# Reading a Nanobody Interface on a DUF1871 Domain, Mutation by Mutation

The target is a DUF1871 domain-containing protein from an unclassified Geomicrobium; the sequence shown may be only one domain of it.

Target sequence: MTQTIEIAVKKIIDEWDPQLLLLGGAPLDEYDVEIKQIIVQLEKTSDANHLANRIKQIFDESFSDDHDWNACVRVAHIIWQERSSNH

The binder is a nanobody, a single antibody domain that usually recognizes its target through three loops, CDR1 to CDR3. Residues are numbered sequentially along each chain.

Starting nanobody: QVQLVESGGGLVQPGGSLRLSCAASGFTISDYVMGWFRQDPGKEREFVAALNSNGSVTAYADSVKGRFTISRDNAKNTLYLQMNNPKPEDTAVYYCARIGPDSIGVREEDFAYWGQGTQVTVSS

Modelled complex:
Amino acid sequence: MTQTIEIAVKKIIDEWDPQLLLLGGAPLDEYDVEIKQIIVQLEKTSDANHLANRIKQIFDESFSDDHDWNACVRVAHIIWQERSSNH
Amino acid sequence: QVQLVESGGGLVQPGGSLRLSCAASGFTISDYVMGWFRQDPGKEREFVAALNSNGSVTAYADSVKGRFTISRDNAKNTLYLQMNNPKPEDTAVYYCARIGPDSIGVREEDFAYWGQGTQVTVSS
Repeated sequence: MTQTIEIAVKKIIDEWDPQLLLLGGAPLDEYDVEIKQIIVQLEKTSDANHLANRIKQIFDESFSDDHDWNACVRVAHIIWQERSSNH
Repeated sequence: QVQLVESGGGLVQPGGSLRLSCAASGFTISDYVMGWFRQDPGKEREFVAALNSNGSVTAYADSVKGRFTISRDNAKNTLYLQMNNPKPEDTAVYYCARIGPDSIGVREEDFAYWGQGTQVTVSS
């Protein structure tokens, strides 16, 4: 059975937990709004670094913060590999 | 070899203060999410506080918010927990933990490294 990209992105983002909200006891759907936005951007991006920039924009706007670029790149590459392994 | 050594525990009066230290070796603490957990005998470990790798985000359990502060000194490779206004309910063994790299959250239980713990007792 092929895992859907939505399940993979949720797992990756929730494990990342950049605001430490899930660690602090927030509901498991805490990042689901941002995850939906990432799924939309994934269809519009041309490479992992482009995706990293979109992830940073989404999270910086949602949390009024300056998320670490290297973390966003690392997360984007993991997501990109999950998608690219199906081509 | 990864090691975490907690110190600074002891007896403290309610309303007083105490600072716990965690000296880390074998890795650079600013590369990881670091945290404090605590445990009463016979109970599961409870999350207390965490600090992400660049220090921009902190998280606290609701029971300690406004009273405890997590911090670190990267030059000394040391994590701290400042415990202000402790209550009898804060009595526990406190453990320093390396929770994981920036992109790994709380759900990767097997990645955590723990110290030996330091006892904090808040008199009733």

The site on the target combines helix surfaces with neighboring loops. Greasy Leu20 and Leu23 lie near Gly24, with acidic Asp17 and Asp65 in the loops and basic Arg74 on a helix. In the starting model, the nanobody's framework residue Phe47 packs against target Leu23 and Gly24. Its CDR2 residues Asn52, Val57 and Ala59 all meet target Leu20, and Val57 also touches Gln19. From CDR3, Ser103 rests on target Arg74.

All the structures and binding effects described here come from a prediction model, not from a laboratory test. Each mutant is compared with the reference, the best-ranked design so far, which at first is the starting nanobody.

## 1. S103N

This mutation in CDR3 leaves the predicted ranking about level, so the reference stays as it is. In the reference, the nanobody's Ser103 packs against target Arg74. Asn103 turns up against target Trp16 instead. Both side chains are polar and uncharged, which may be why exchanging one neighbor for the other changes little.

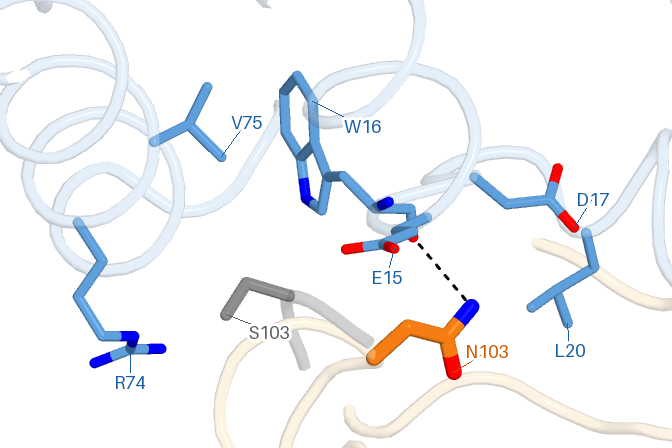
Close-up of S103N, with the old side chain in gray, the new one in orange and target residues, including Trp16 and Arg74, in blue. These views use one predicted model apiece and draw its polar contacts as dashes; some don't hold up in repeat predictions, and the text doesn't count them.

## 2. L51Y/G105A

The pair, one mutation in CDR2 and one in CDR3, ranks about the same as the reference, which is kept. Before the change, the nanobody's Leu51 only grazes target Leu20, and Gly105 has no lasting contact. The model places neither Tyr51 nor Ala105 reliably, so the contacts do not explain the result, and the separate effects of the two mutations remain unknown.

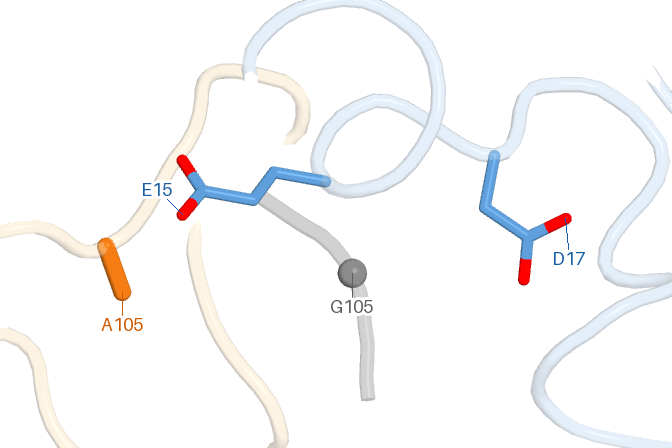
Close-up of G105A, with the variant laid onto the earlier design's pose and target Glu15 and Asp17 drawn.

## 3. T58S

Predicted affinity hardly moves with this CDR2 mutation, and the reference does not change. The nanobody's Thr58 has a slight contact with target Leu20, and Ser58 keeps it. Serine is a little smaller but similarly polar, so a near-neutral result is plausible at such a lightly used position.

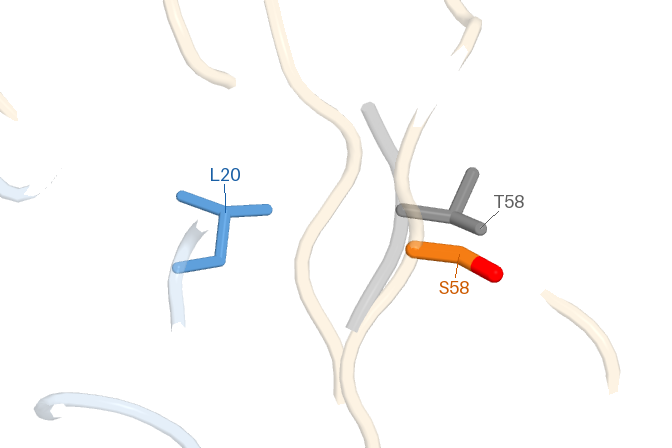
Close-up of T58S beside target Leu20.

## 4. V57A/E108R

With one mutation in CDR2 and one in CDR3, this mutant ranks better than the reference and replaces it. The nanobody's Ala57 still packs on target Gln19 and Leu20, as Val57 did. Arg108 makes a light contact with target Glu15, where Glu108 had no steady partner. Elsewhere, the nanobody's Asn52 now hydrogen-bonds to the backbone of target Pro18, and Ser56 hydrogen-bonds to Asp65. Replacing an acid with a base near acidic Glu15 may help, but the mutations were made together, so neither can be credited alone.

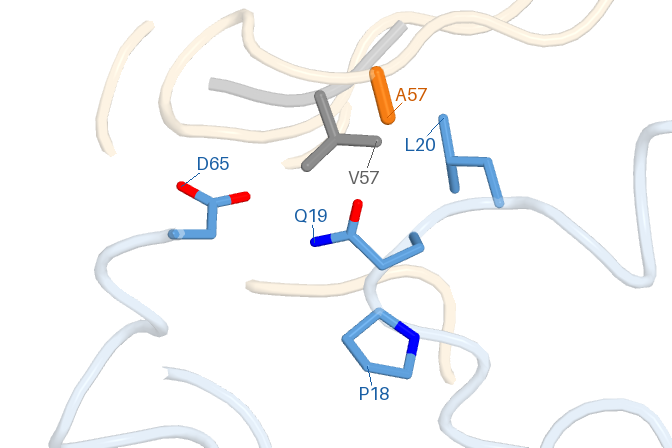
Close-up of V57A, with target Pro18, Gln19, Leu20 and Asp65 drawn.

## 5. D102P

Swapping this CDR3 residue gives a mutant that ranks level with the new reference, which is carried forward. The nanobody's Asp102 forms a salt bridge with target Arg74 and packs on Ala71, though it also sits near the like-charged Asp68. Pro102 packs on target Glu15 and Trp16 instead, while the nanobody's Ile104 loses its contact with Trp16. Proline cannot replace the charge pairing, but its new packing may make up for the loss.

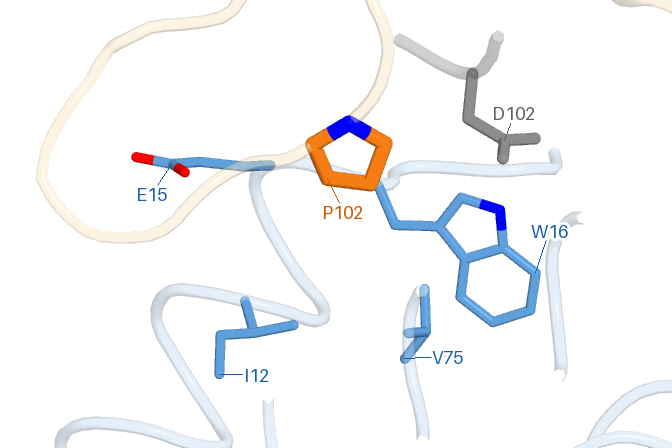
Close-up of D102P, with the old binder laid onto the new pose and target Ile12, Glu15, Trp16 and Val75 drawn.

## 6. S103D

This second mutation at position 103 is computed to be neither favorable nor unfavorable, and the reference stands. In the current reference, the nanobody's Ser103 hydrogen-bonds to the backbone of target Asp17. Asp103 instead packs on target Arg74 and forms a salt bridge with it, as opposite charges allow. Meanwhile, the nanobody's Asp102 loses its packing on target Ala71, and Ile104 loses Trp16. Those losses may offset the new charge pair.

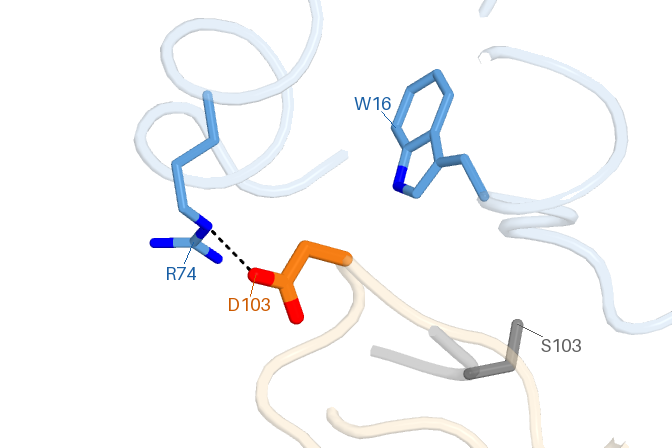
Close-up of S103D, with the old binder laid onto the new pose and target Trp16 and Arg74 drawn.

## 7. A50L/G105R

Combining a CDR2 mutation with one in CDR3 yields a mutant that ranks far lower, so the reference is retained. The nanobody's Ala50 lightly touches target Leu20 and Leu23, and Gly105 lightly touches Glu15. Neither replacement is placed reliably. Both new side chains are much larger, which may be hard to accommodate, but the pair does not show which mutation does the harm.

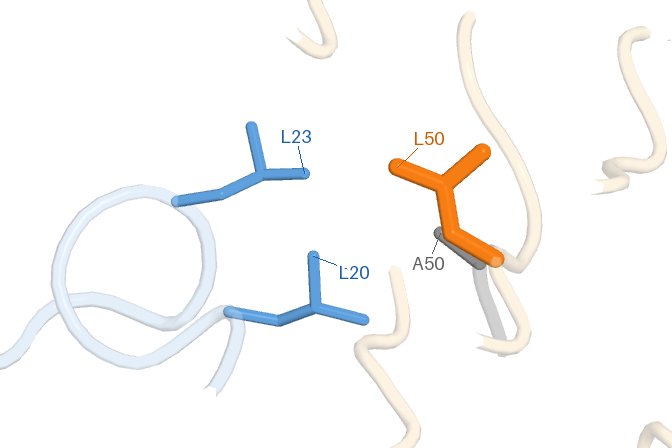
Close-up of A50L, with target Leu20 and Leu23 drawn.

## 8. G105P

Here the predicted ranking is about unchanged, and the reference remains in place. The nanobody's Gly105 only brushes target Glu15, whereas Pro105 packs on Trp16 and Ile78. The backbone of the nanobody's Ser103 also gains a hydrogen bond to target Arg74. Against this, Asp102 loses its packing on Ala71, and Ile104 loses Trp16. Gains and losses seem to balance.

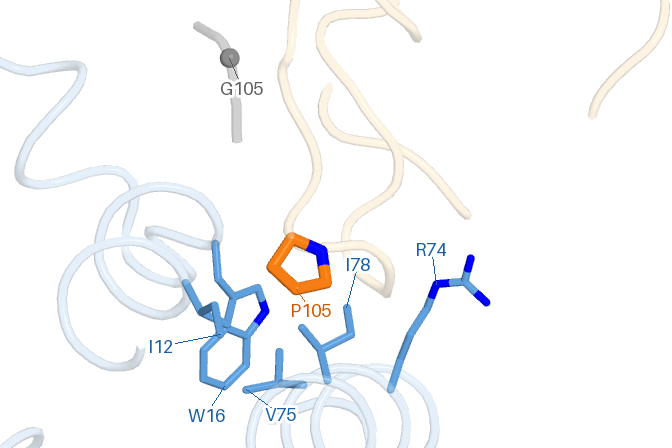
Close-up of G105P, with the old binder laid onto the new pose and target Ile12, Trp16, Arg74, Val75 and Ile78 drawn.

## 9. P101I

The CDR3 mutant and the reference rank about equally, and the reference is not replaced. The nanobody's Pro101 has only a faint contact with target Arg74, and Ile101 has no steady one. Arg107 of the nanobody picks up packing on target Glu15, while Asp102 loses Ala71. Position 101 contributes little directly, which may be why even a greasier, differently shaped residue has little effect.

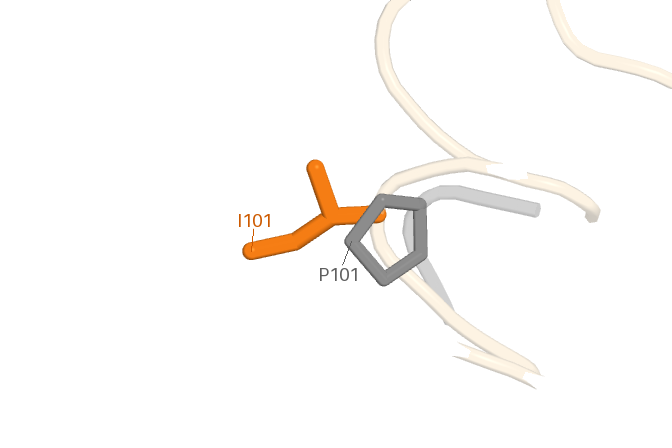
Close-up of P101I, with the old binder laid onto the new pose and no target residue close enough to be drawn.

## 10. S56N

Predicted binding is weaker with this CDR2 mutation, and the reference is kept. The nanobody's Ser56 hydrogen-bonds to target Asp65. Asn56 is also polar, but the model does not settle on a position for it. Its larger side chain may fit less well here.

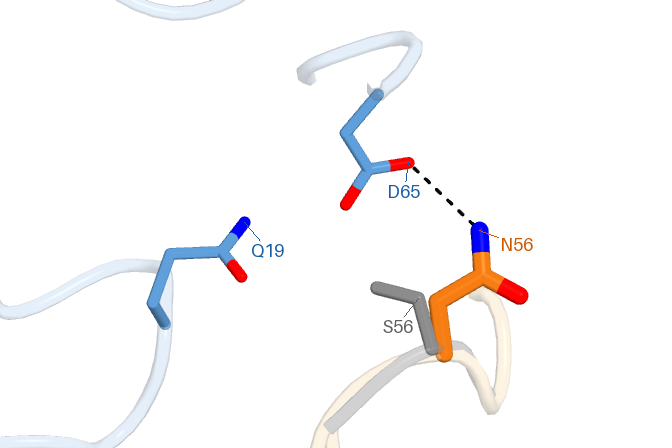
Close-up of S56N, with target Gln19 and Asp65 drawn.

## 11. G105E

Another mutation at position 105 makes no clear difference to the ranking, and the reference carries on. The modelled pose shifts, and the slight contact between the nanobody's Gly105 and target Glu15 disappears, leaving Glu105 without a steady partner. Like charges repel, which may keep Glu105 away from Glu15.

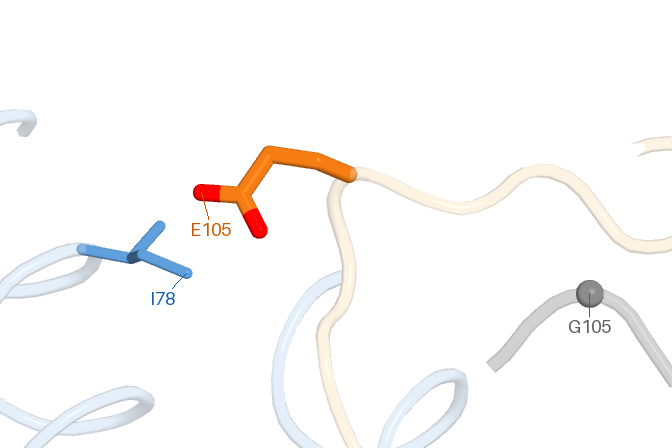
Close-up of G105E, with the old binder laid onto the new pose and target Ile78 drawn.

## 12. A59I

This CDR2 mutant is computed to be strongly unfavorable, leaving the reference as it was. The nanobody's Ala59 packs on target Leu23. Ile59 has no dependable placement in the model, even though it is greasier. The added bulk may be more than this close contact can take.

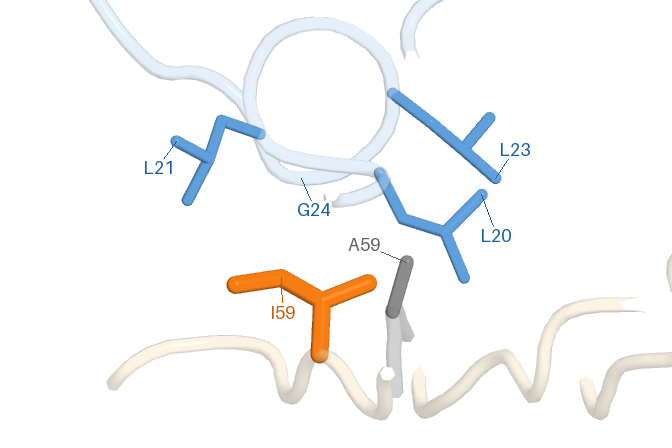
Close-up of A59I, with target Leu20, Leu21, Leu23 and Gly24 drawn.

## 13. R107G

Predicted affinity increases with this CDR3 mutation, and the mutant becomes the new reference. The nanobody's Arg107 has no steady contact with the target, while Gly107 lightly touches Lys11 and Glu15. The pose shifts, and the nanobody's Val106 now packs on target Ile12. Two contacts are lost: Asp102 with Ala71, and Ile104 with Trp16. Removing a long charged side chain may let greasy Val106 settle against greasy Ile12.

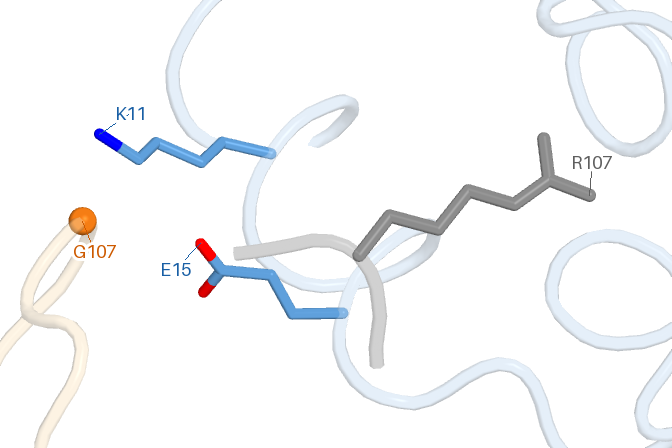
Close-up of R107G, with the old binder laid onto the new pose and target Lys11 and Glu15 drawn.

## 14. S56K

Returning to position 56, this mutation ranks worse, so the reference holds. The nanobody's Ser56 hydrogen-bonds to target Asp65, and Lys56 replaces that bond with a salt bridge to the same residue. The pose shifts, however, and the nanobody's Asn54 loses its hydrogen bond to the backbone of target Asp66. The longer side chain may pair well with the acid yet disturb its surroundings.

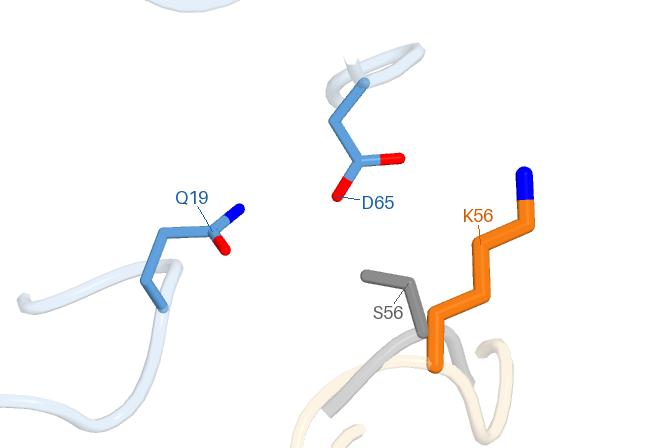
Close-up of S56K, with target Gln19 and Asp65 drawn.

## 15. I99V

Trimming this CDR3 side chain gives a mutant that ranks far better, and it takes over as the reference. The nanobody's Ile99 barely meets target Leu23, and Val99 has no steady contact at all, so the benefit does not come from a new contact of its own. The pose shifts: Lys65 of the nanobody hydrogen-bonds to the backbone of target Gly24, Ile104 packs on Ile78, and Val106 moves from Ile12 to Asp17. Val33 of the nanobody also loses target Leu20. The slightly smaller side chain may help the loop settle differently, though the contacts cannot prove it.

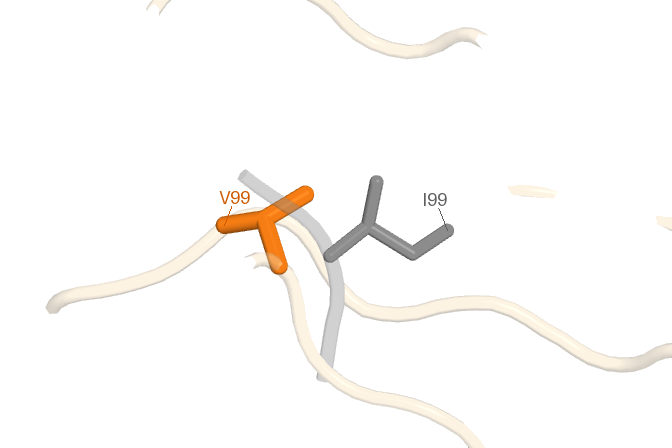
Close-up of I99V, with the old binder laid onto the new pose and no target residue close enough to be drawn.

## 16. N52S

A large drop in predicted binding follows this CDR2 mutation, and the reference is unchanged. The nanobody's Asn52 packs on target Leu20 and hydrogen-bonds to the backbone of Pro18. Ser52 keeps the packing but loses the hydrogen bond, perhaps because its side chain is shorter. The pose also shifts, costing the nanobody's Ala59 its contact with target Leu23, Lys65 its bond to the Gly24 backbone and Ile104 its packing on Arg74.

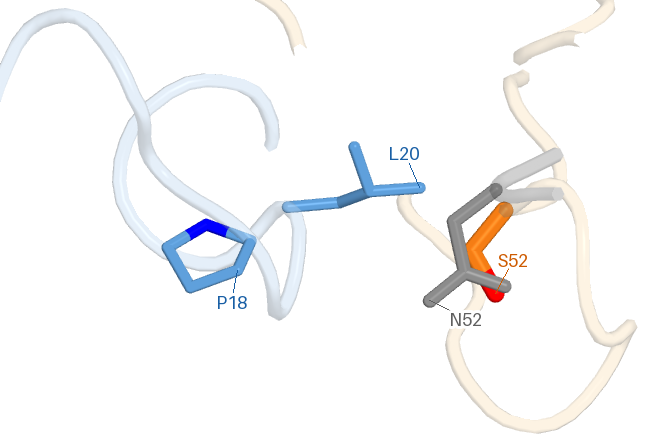
Close-up of N52S, with target Pro18 and Leu20 drawn.

## 17. A112K

In CDR3, this mutant ranks far lower than the reference, which stays. Neither Ala112 nor Lys112 of the nanobody has a steady contact with the target. The losses are elsewhere: the nanobody's Ile104 no longer packs on target Arg74, and Val106 no longer packs on Asp17 or Leu20. A long, charged side chain may disturb the loop indirectly.

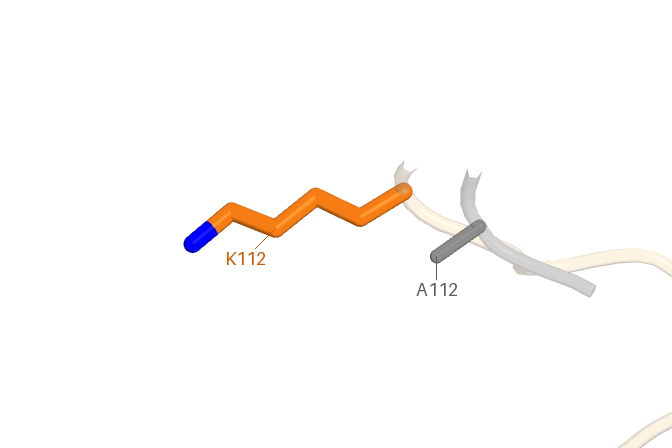
Close-up of A112K, with no target residue close enough to be drawn.

## The final design

The best-ranked design is the I99V mutant, which also carries V57A, E108R and R107G. It ranks far better than the starting nanobody, and its interface is predicted with moderate confidence.

Final nanobody: QVQLVESGGGLVQPGGSLRLSCAASGFTISDYVMGWFRQDPGKEREFVAALNSNGSATAYADSVKGRFTISRDNAKNTLYLQMNNPKPEDTAVYYCARVGPDSIGVGREDFAYWGQGTQVTVSS

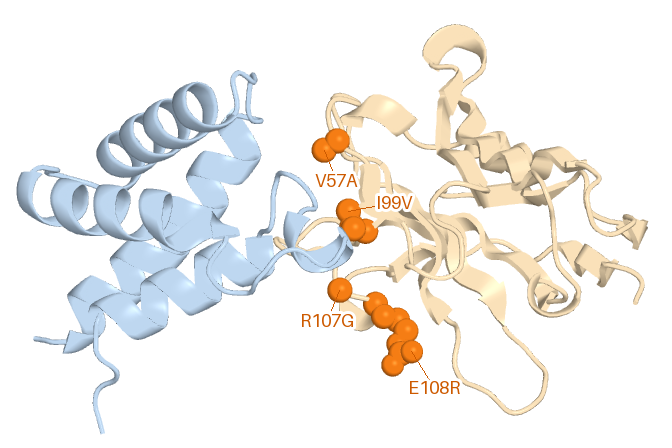
The whole final complex, with the target in pale blue, the binder in pale orange and the side chains that differ from the start shown as orange spheres.

## What this target wants from a binder

The predictions favor a CDR2 that lies close to target Leu20 and Leu23 and carries small or polar side chains. Position 52 favors asparagine, which both packs on Leu20 and bonds to the Pro18 backbone; serine does only the first. Position 56 favors small, polar serine near Asp65, since both larger replacements rank worse, even the one that forms a salt bridge. Position 59 favors alanine over bulky isoleucine. Alanine also suits position 57, though it arrived together with E108R, so its own share is unknown. Asn54, never mutated here, bonds to Asp65 and the Asp66 backbone in the final model.

In CDR3, the final model relies on greasy side chains: Ile104 against target Arg74 and Ile78, and Val106 against Asp17, Leu20 and Leu23. Neither was mutated, so their importance is inferred from contacts alone. Framework Phe47, on Leu23, and Lys65, on the Gly24 backbone, deserve the same caution. The predictions also favor valine at 99, glycine at 107 and a small residue at 112, positions that seem to matter mainly through how the loop sits.

Other positions look more forgiving. The single mutations tried at 58, 101, 102, 103 and 105 change little, even where they gain packing or a salt bridge, although all were tested in earlier references. The main things to avoid are extra bulk at 56 and 59, a long charge at 112, and judging a mutation only by the contact it gains.